Researcher: Which surface of the target, a VanZ-like domain-containing protein from Candidatus Roizmanbacteria, does this nanobody cover?

Target: MRKIMQIVYYWFPPLMWMGIIYFMSSQKSVSVTSDPVAEFVTFKTLHMIEYAFLFFLFYRAFHSLKNMQEYFFALYSFAIAISYSVTDELHQLLIPTRQGRIRDILFDMGGILIMYGIIRKVRLLRKLL

Starting nanobody: QVQLVESGGGSVQAGGSLRLSCAASGSDDDFLIMGWYRQAPGKQRELVAAIYLSGITMYADFVKGRFTISRDNAKNTVYLQMNSLKPEDTAVYYCKATGYDDDNFFGDKEYWGQGTQVTVSS

A model of the two together, with the target as the first chain:
Amino acid sequence: MRKIMQIVYYWFPPLMWMGIIYFMSSQKSVSVTSDPVAEFVTFKTLHMIEYAFLFFLFYRAFHSLKNMQEYFFALYSFAIAISYSVTDELHQLLIPTRQGRIRDILFDMGGILIMYGIIRKVRLLRKLL
Amino acid sequence: QVQLVESGGGSVQAGGSLRLSCAASGSDDDFLIMGWYRQAPGKQRELVAAIYLSGITMYADFVKGRFTISRDNAKNTVYLQMNSLKPEDTAVYYCKATGYDDDNFFGDKEYWGQGTQVTVSS
């Protein structure tokens, strides 16, 4: 019973966030502003935050395992978050212009790396793991 | 250089108590995980208990509530309170700490203490 509750407590949040990303990805046709530069910056910033948070949630979930090998926790969290970013781009497009989509993945990778760097330097975030 | 120094080991009768301490020196950063392993002669080293900076604790199944791990982050020190000691708890107890590698953005570093002997007589 307590092991199941611990699994849900640590593993439900990243899975729930993946579902939220999928839902928002299905809705991204909505224009927020008429300025193309402002629209681009807004979308890329939100995308970076989405995947930075996904990385954090998985990194936190991996810390709940009986394993003191920090390198693997970070590696697996990077791999899962980046892989989900790739599948999200593929989900949005049946016939894509790959140059624009590659750029989206690179922004997501940047957001994930920034989050990891912040975790390494900010004690408060480390305490939430 | 980071150094982990264990103390508090010794000999005790079955049913007795010991409190192990492990102080880390040479680092200003908090360790993400600190914990205790033990190794009896002829056996493999095994996890006893670990505590995260978050305060989450993990115990091996054989502990069964007899041991309590705690940490003092201000002193970079981890404690293992061992109660109701049994002869099968006789082993060398090693402190382990894991932190980020300052020289490698993606890396971590593990540090081990020298070990402290715990002997439980029947």

Modeller: It covers the target's loop from Lys66 to Phe72 and nearby helices bearing Phe78, Tyr116 and the basic Arg120, Arg123 and Arg126. Numbering is sequential along each chain, without an antibody scheme. All structures and binding changes here come from computed predictions of each variant's interface, not from measurements.

Researcher: Binder Ile33 rests against target Met68, and Gly107's backbone hydrogen-bonds to target Arg120. What happens to binding with I33F and G107S?

Modeller: It's predicted to be roughly unchanged. Phe33 finds no lasting contact and Ser107 only grazes the target, so neither old contact seems essential. Only improvements carry forward, so the parent sequence stays.

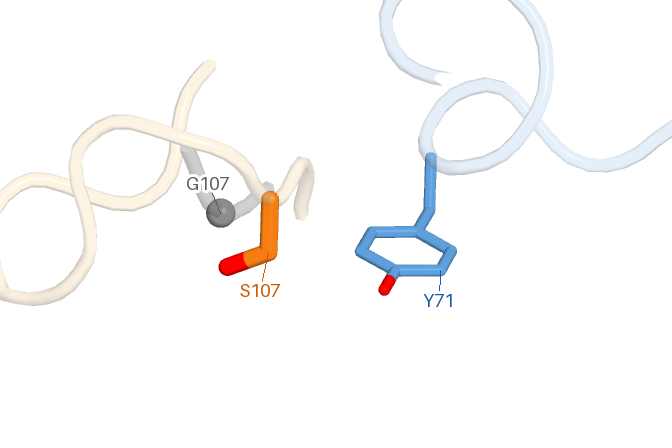
G107S beside target Tyr71, with the old side chain gray, the new one orange and target residues blue. Dashes in these pictures mark polar contacts in a single prediction; a bond that most other predictions lack is treated as absent in the text.

Researcher: Binder Leu32 touches target Glu70 and Arg126, while Tyr100 hydrogen-bonds to target Tyr59 and touches Arg120 and Arg126. Does the L32M, Y100H design outperform the parent sequence?

Modeller: No, it's predicted to underperform. No reliable placement emerges, so contacts can't explain why.

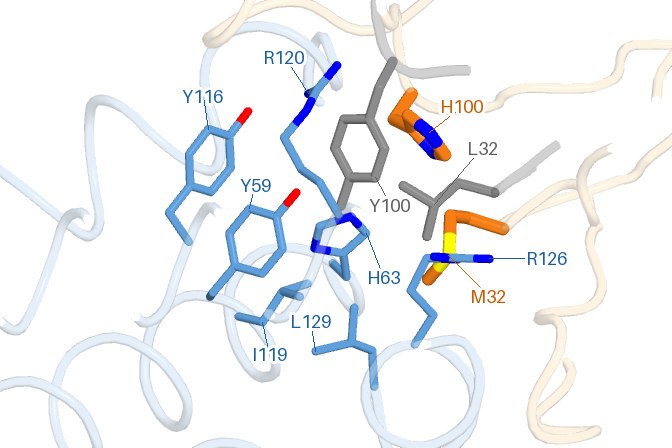
Y100H and L32M near target Tyr59, His63, Arg120 and Arg126.

Researcher: Binder Ser54 meets target Lys127, and Thr98 meets target Glu70. Would S54D with T98N improve our hit?

Modeller: No, a predicted setback. Aspartate near lysine sounds attractive, but the binder's position is too uncertain to judge either substitution.

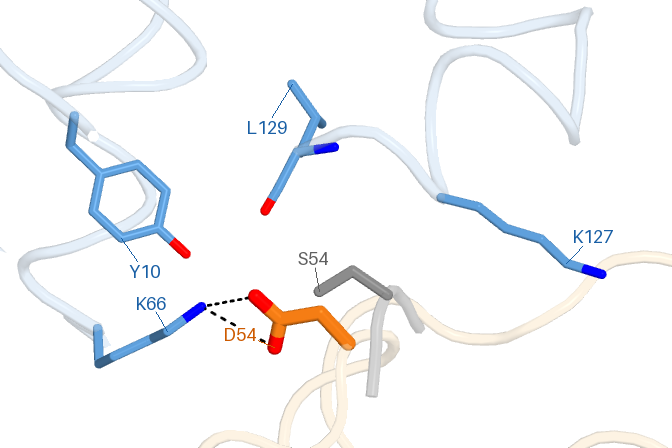
S54D with target Tyr10, Lys66 and Lys127.

Researcher: Binder Leu53 lies against target Arg123 and Lys127, and Phe106 against target Phe78 and Leu113. What happens with L53M and F106I?

Modeller: Predicted binding hardly moves. Met53 adds target Arg126, and Ile106 touches target Leu75, Phe78 and Tyr116. Both positions probably accept other hydrophobic shapes.

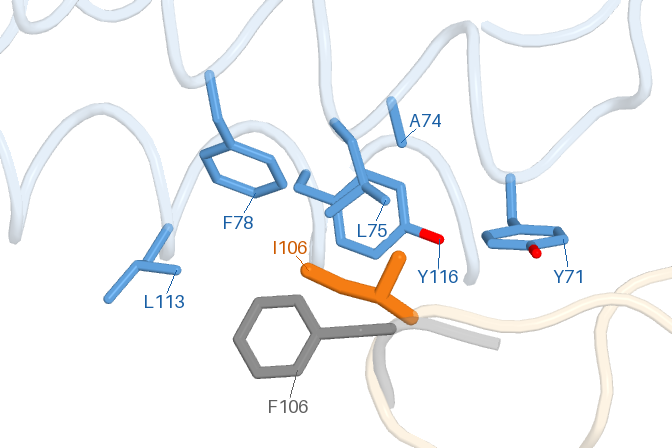
F106I among target Leu75, Phe78, Leu113 and Tyr116.

Researcher: Binder Phe105 contacts target Tyr116, Gly117 and Arg120, and Leu32 still touches target Glu70 and Arg126. Does L32D with F105P beat the parent sequence?

Modeller: No, they're predicted to perform alike. Asp32 hydrogen-bonds to target His63, and Pro105 keeps a backbone bond to target Arg120, suggesting the aromatic ring is dispensable.

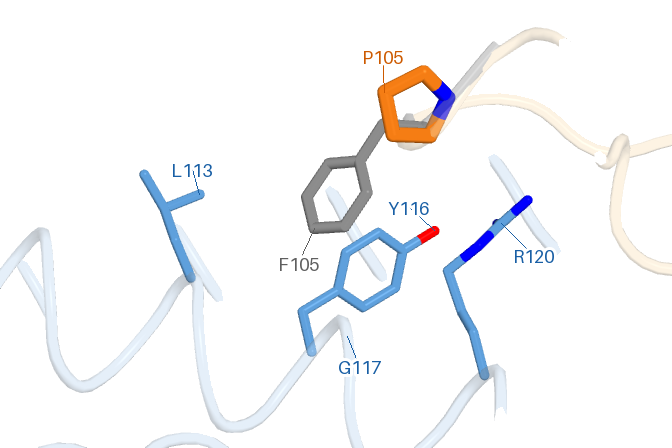
F105P beside target Tyr116, Gly117 and Arg120.

Researcher: Binder Lys96 leans on target Met68. Would switching to K96V help?

Modeller: No, it's a lateral change in the predictions. Val96 has no persistent contact, so that packing apparently contributes little here.

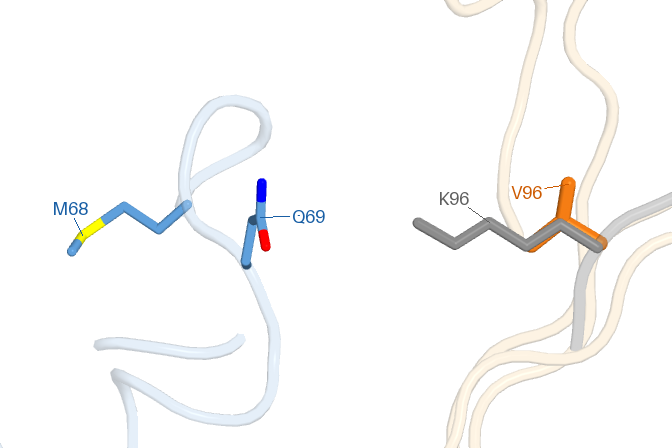
K96V near target Met68 and Gln69.

Researcher: Binder Asp108 touches target Glu70 and bonds to Tyr71's backbone, while Glu110 grazes target Gln69. What happens with D108E and E110A?

Modeller: Predicted binding improves, making this the parent sequence. Glu108 hydrogen-bonds to target Tyr59 and His63, and Ala110 sits against target Tyr71. Longer reach may help, as may removing a negative charge near target Glu70, but the effects aren't separated.

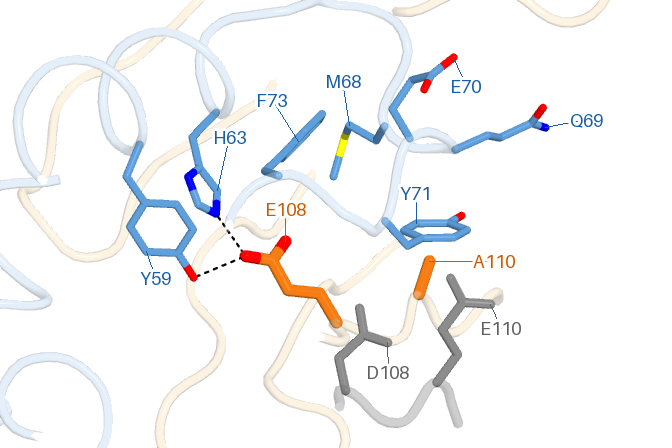
D108E and E110A with target Tyr59, His63, Glu70 and Tyr71.

Researcher: Binder Phe105 contacts target Tyr116 and Arg120, and Ala110 target Tyr71. Does the F105N, A110F design outperform this parent sequence?

Modeller: No, their computed binding is similar. Asn105 keeps the backbone bond to target Arg120, probably the part that matters, and Phe110 only skims the surface.

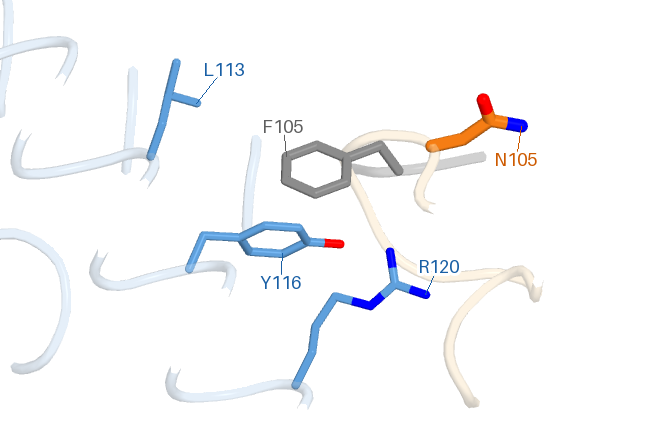
F105N beside target Leu113, Tyr116 and Arg120.

Researcher: Binder Thr98 hardly reaches target Met68, and Tyr100 still bonds to target Tyr59. Would T98I with Y100F improve our hit?

Modeller: Yes, a predicted improvement, and both carry forward. Ile98 settles against target Met68, while Phe100 gives up the hydrogen bond and touches target Tyr116, Arg120 and Arg126. Better hydrophobic cover for the methionine may contribute.

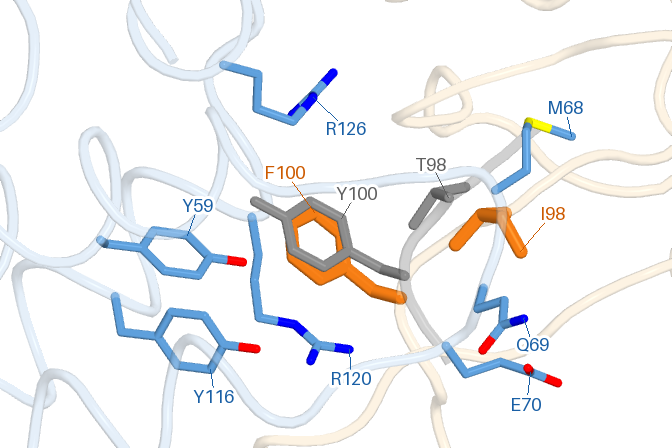
Y100F and T98I with target Tyr59, Met68, Tyr116 and Arg120.

Researcher: Binder Tyr52 bonds to target Lys66's backbone, and Glu108 now forms a salt bridge with that lysine. What happens with Y52W and E108L?

Modeller: Predicted binding gets much weaker. Trp52 bonds to target His63's backbone instead, and Leu108 touches target Tyr71 and Phe73. Losing both links to the lysine is a plausible cause.

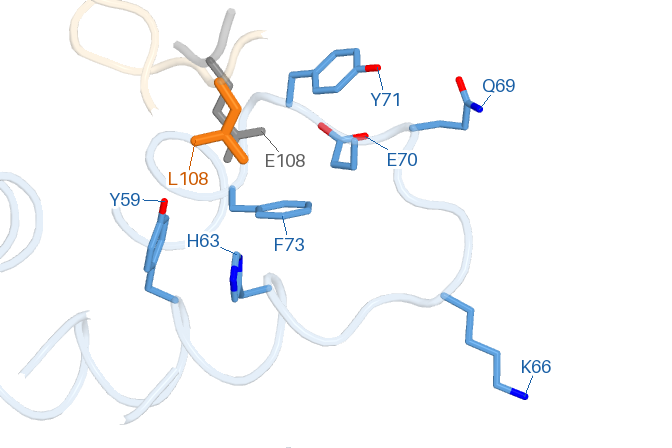
E108L among target Lys66, Tyr71 and Phe73.

Researcher: Binder Tyr52 holds that same backbone, and Phe100 touches target Tyr116, Arg120 and Arg126. Does Y52N with F100L outperform the parent sequence?

Modeller: Yes, it's predicted to, and it becomes the parent sequence. Asn52 has no stable partner and Leu100 keeps only target Arg120, so the contacts don't explain the gain.

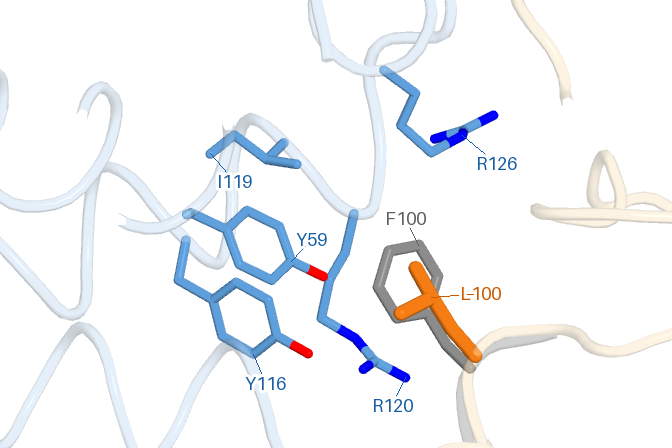
F100L near target Tyr116, Arg120 and Arg126.

Researcher: Would N52R, replacing that unpartnered binder asparagine, improve our hit?

Modeller: Yes, modelled binding improves, and the substitution is kept. Arg52 lies along target Lys66 and hydrogen-bonds to the backbones of target Ser64 and Lys66. Its length and multiple donors probably suit those carbonyls.

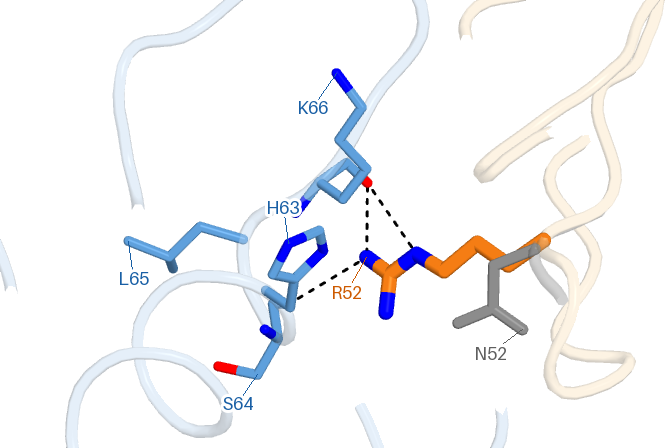
N52R beside target Ser64, Leu65 and Lys66.

Researcher: Binder Ile98 touches target Met68 and Gln69, and Glu108 pairs with target Lys66. What happens if we revert both, with I98T and E108D?

Modeller: Expected binding falls sharply, and the binder shifts. Thr98 bonds to target Glu70, and Asp108 to target Tyr59 and His63. The salt bridge disappears and binder Ile33 and Tyr37 leave target Met68, suggesting the grip on the loop loosens.

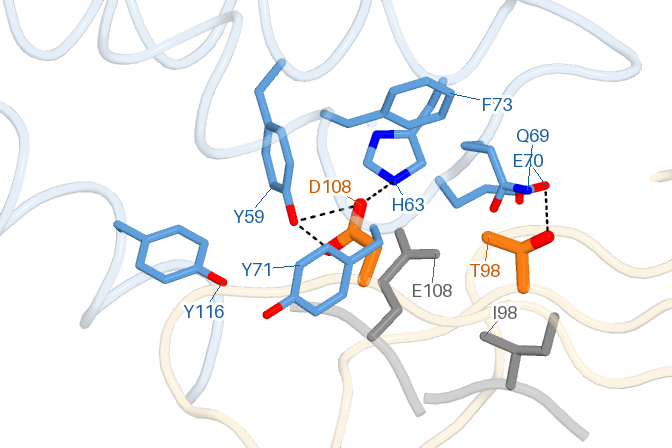
E108D and I98T with target Tyr59, His63 and Glu70.

Researcher: Binder Ile56 grazes target Tyr10, and Ile98 covers target Met68 and Gln69. Does I56L with I98L beat the parent sequence?

Modeller: No, it's predicted to underperform. Leu98 keeps those contacts and adds target Glu70, but binder Arg52 and Phe106 lose packing against target Lys66 and Phe78, respectively. Altered branching may disturb the fit.

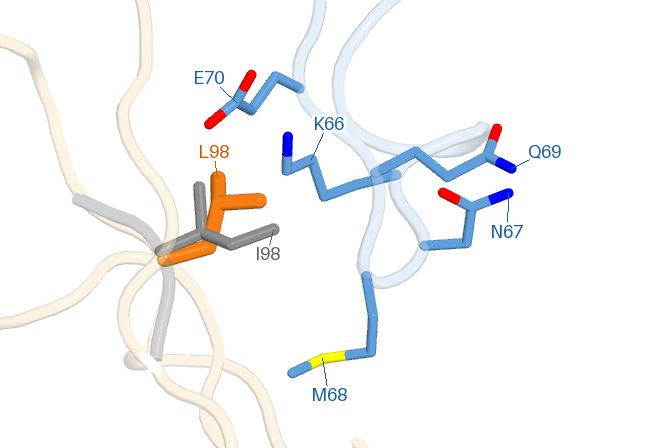
I98L beside target Met68, Gln69 and Glu70.

Researcher: Binder Arg52 bonds to target Ser64 and Lys66, and Ala110's backbone to target Glu70. Would R52Q with A110K be an improvement?

Modeller: No, a large predicted setback. Gln52 bonds to target His63's backbone, Lys110 touches target Tyr71, and salt bridges to target Lys66 and Arg120 vanish. Either substitution could be disrupting this polar network.

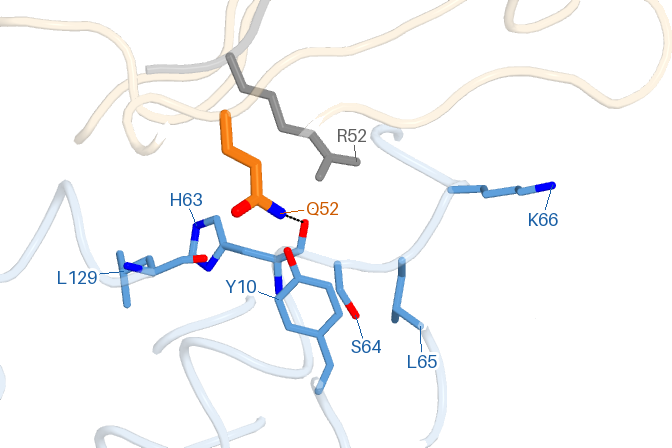
R52Q near target His63, Ser64 and Lys66.

Researcher: Binder Lys96 now touches target Met68 and bonds to its backbone. What happens with K96Y?

Modeller: Predicted binding gets far weaker. Tyr96 keeps the contact without the bond, and the binder moves, separating its Arg52 from target Ser64. Since valine is tolerated in the starting design, ring bulk is a likelier cause than lost charge.

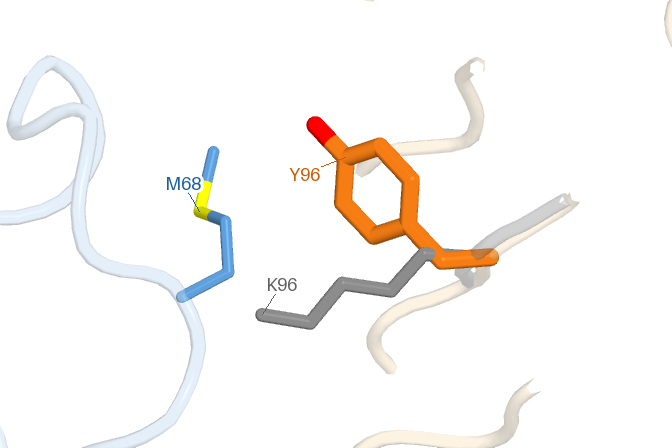
K96Y beside target Met68, with the old binder laid onto the new pose.

Researcher: Binder Asp30 forms a salt bridge with target Arg123, and Lys109 brushes target Glu70. Does D30R with K109S outperform the parent sequence?

Modeller: No, they're predicted to bind alike. Ser109 stays peripheral, and Arg30 sits near the like charges of target Arg120 and Lys121. A new backbone bond from binder Asp29 to target Arg126 may compensate.

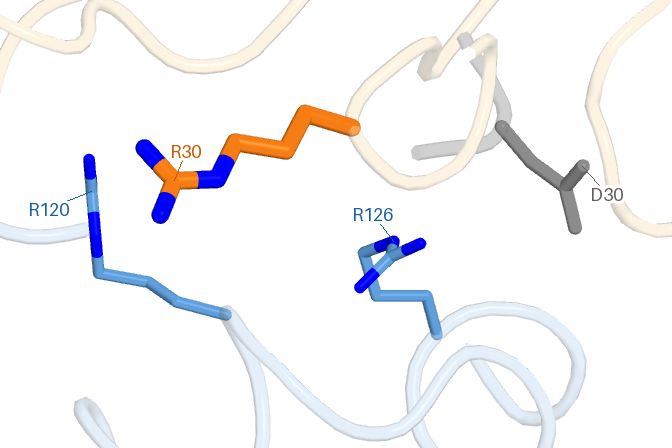
D30R near target Arg120 and Arg126, with the old binder laid onto the new pose.

Researcher: Binder Lys96 holds target Met68, and Phe105 lies against target Tyr116 and Arg120. Would K96R with F105I improve our hit?

Modeller: No, the predicted change is lateral. Arg96 reproduces lysine's contacts and Ile105 retains both backbone hydrogen bonds, which probably suffices.

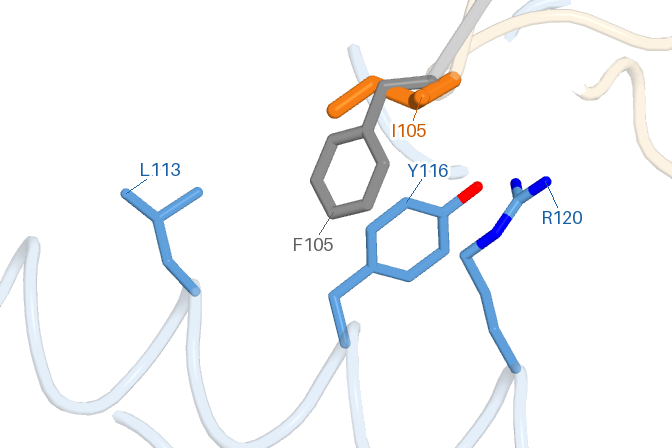
F105I beside target Leu113, Tyr116 and Arg120.

Researcher: Which design comes out best overall?

Modeller: The one carrying Y52R, T98I, Y100L, D108E and E110A. It's predicted to bind far better than the start, with a confidently modelled interface.

Final nanobody: QVQLVESGGGSVQAGGSLRLSCAASGSDDDFLIMGWYRQAPGKQRELVAAIRLSGITMYADFVKGRFTISRDNAKNTVYLQMNSLKPEDTAVYYCKAIGLDDDNFFGEKAYWGQGTQVTVSS

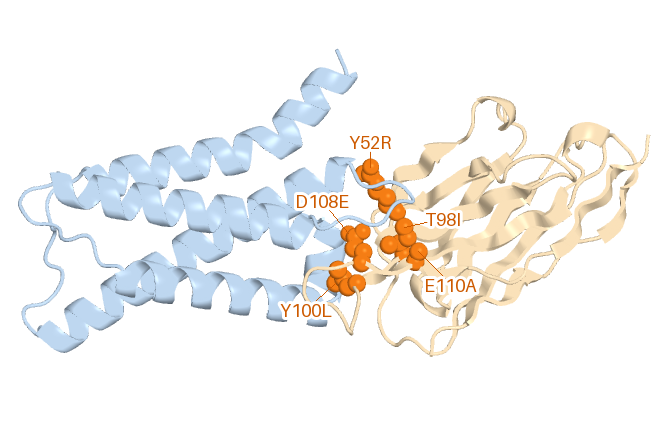
The final complex, with the target pale blue, the binder pale orange and side chains differing from the start as orange spheres.

Researcher: What does this target want from a binder?

Modeller: The predictions favor a close grip on its loop. Binder Ile33, Tyr37, Ala50 and Ile98 give target Met68 hydrophobic surroundings, with lysine or arginine at binder position 96. A long donor, binder Arg52, reaches the target's backbone, and a long acid, binder Glu108, pairs with target Lys66, with small Ala110 nearby. Only arginine's gain is isolated; the others come in pairs.

On the helices, they favor hydrophobic binder residues at 100 and 106. Binder Asp102 and the backbone at 101 and 105 engage target Arg120, and the side chain at 105 can vary widely.

They disfavor tyrosine at binder position 96 and, on evidence from paired substitutions, shortening Glu108 or making it hydrophobic, replacing Ile98 even with leucine, and putting tryptophan or glutamine at 52.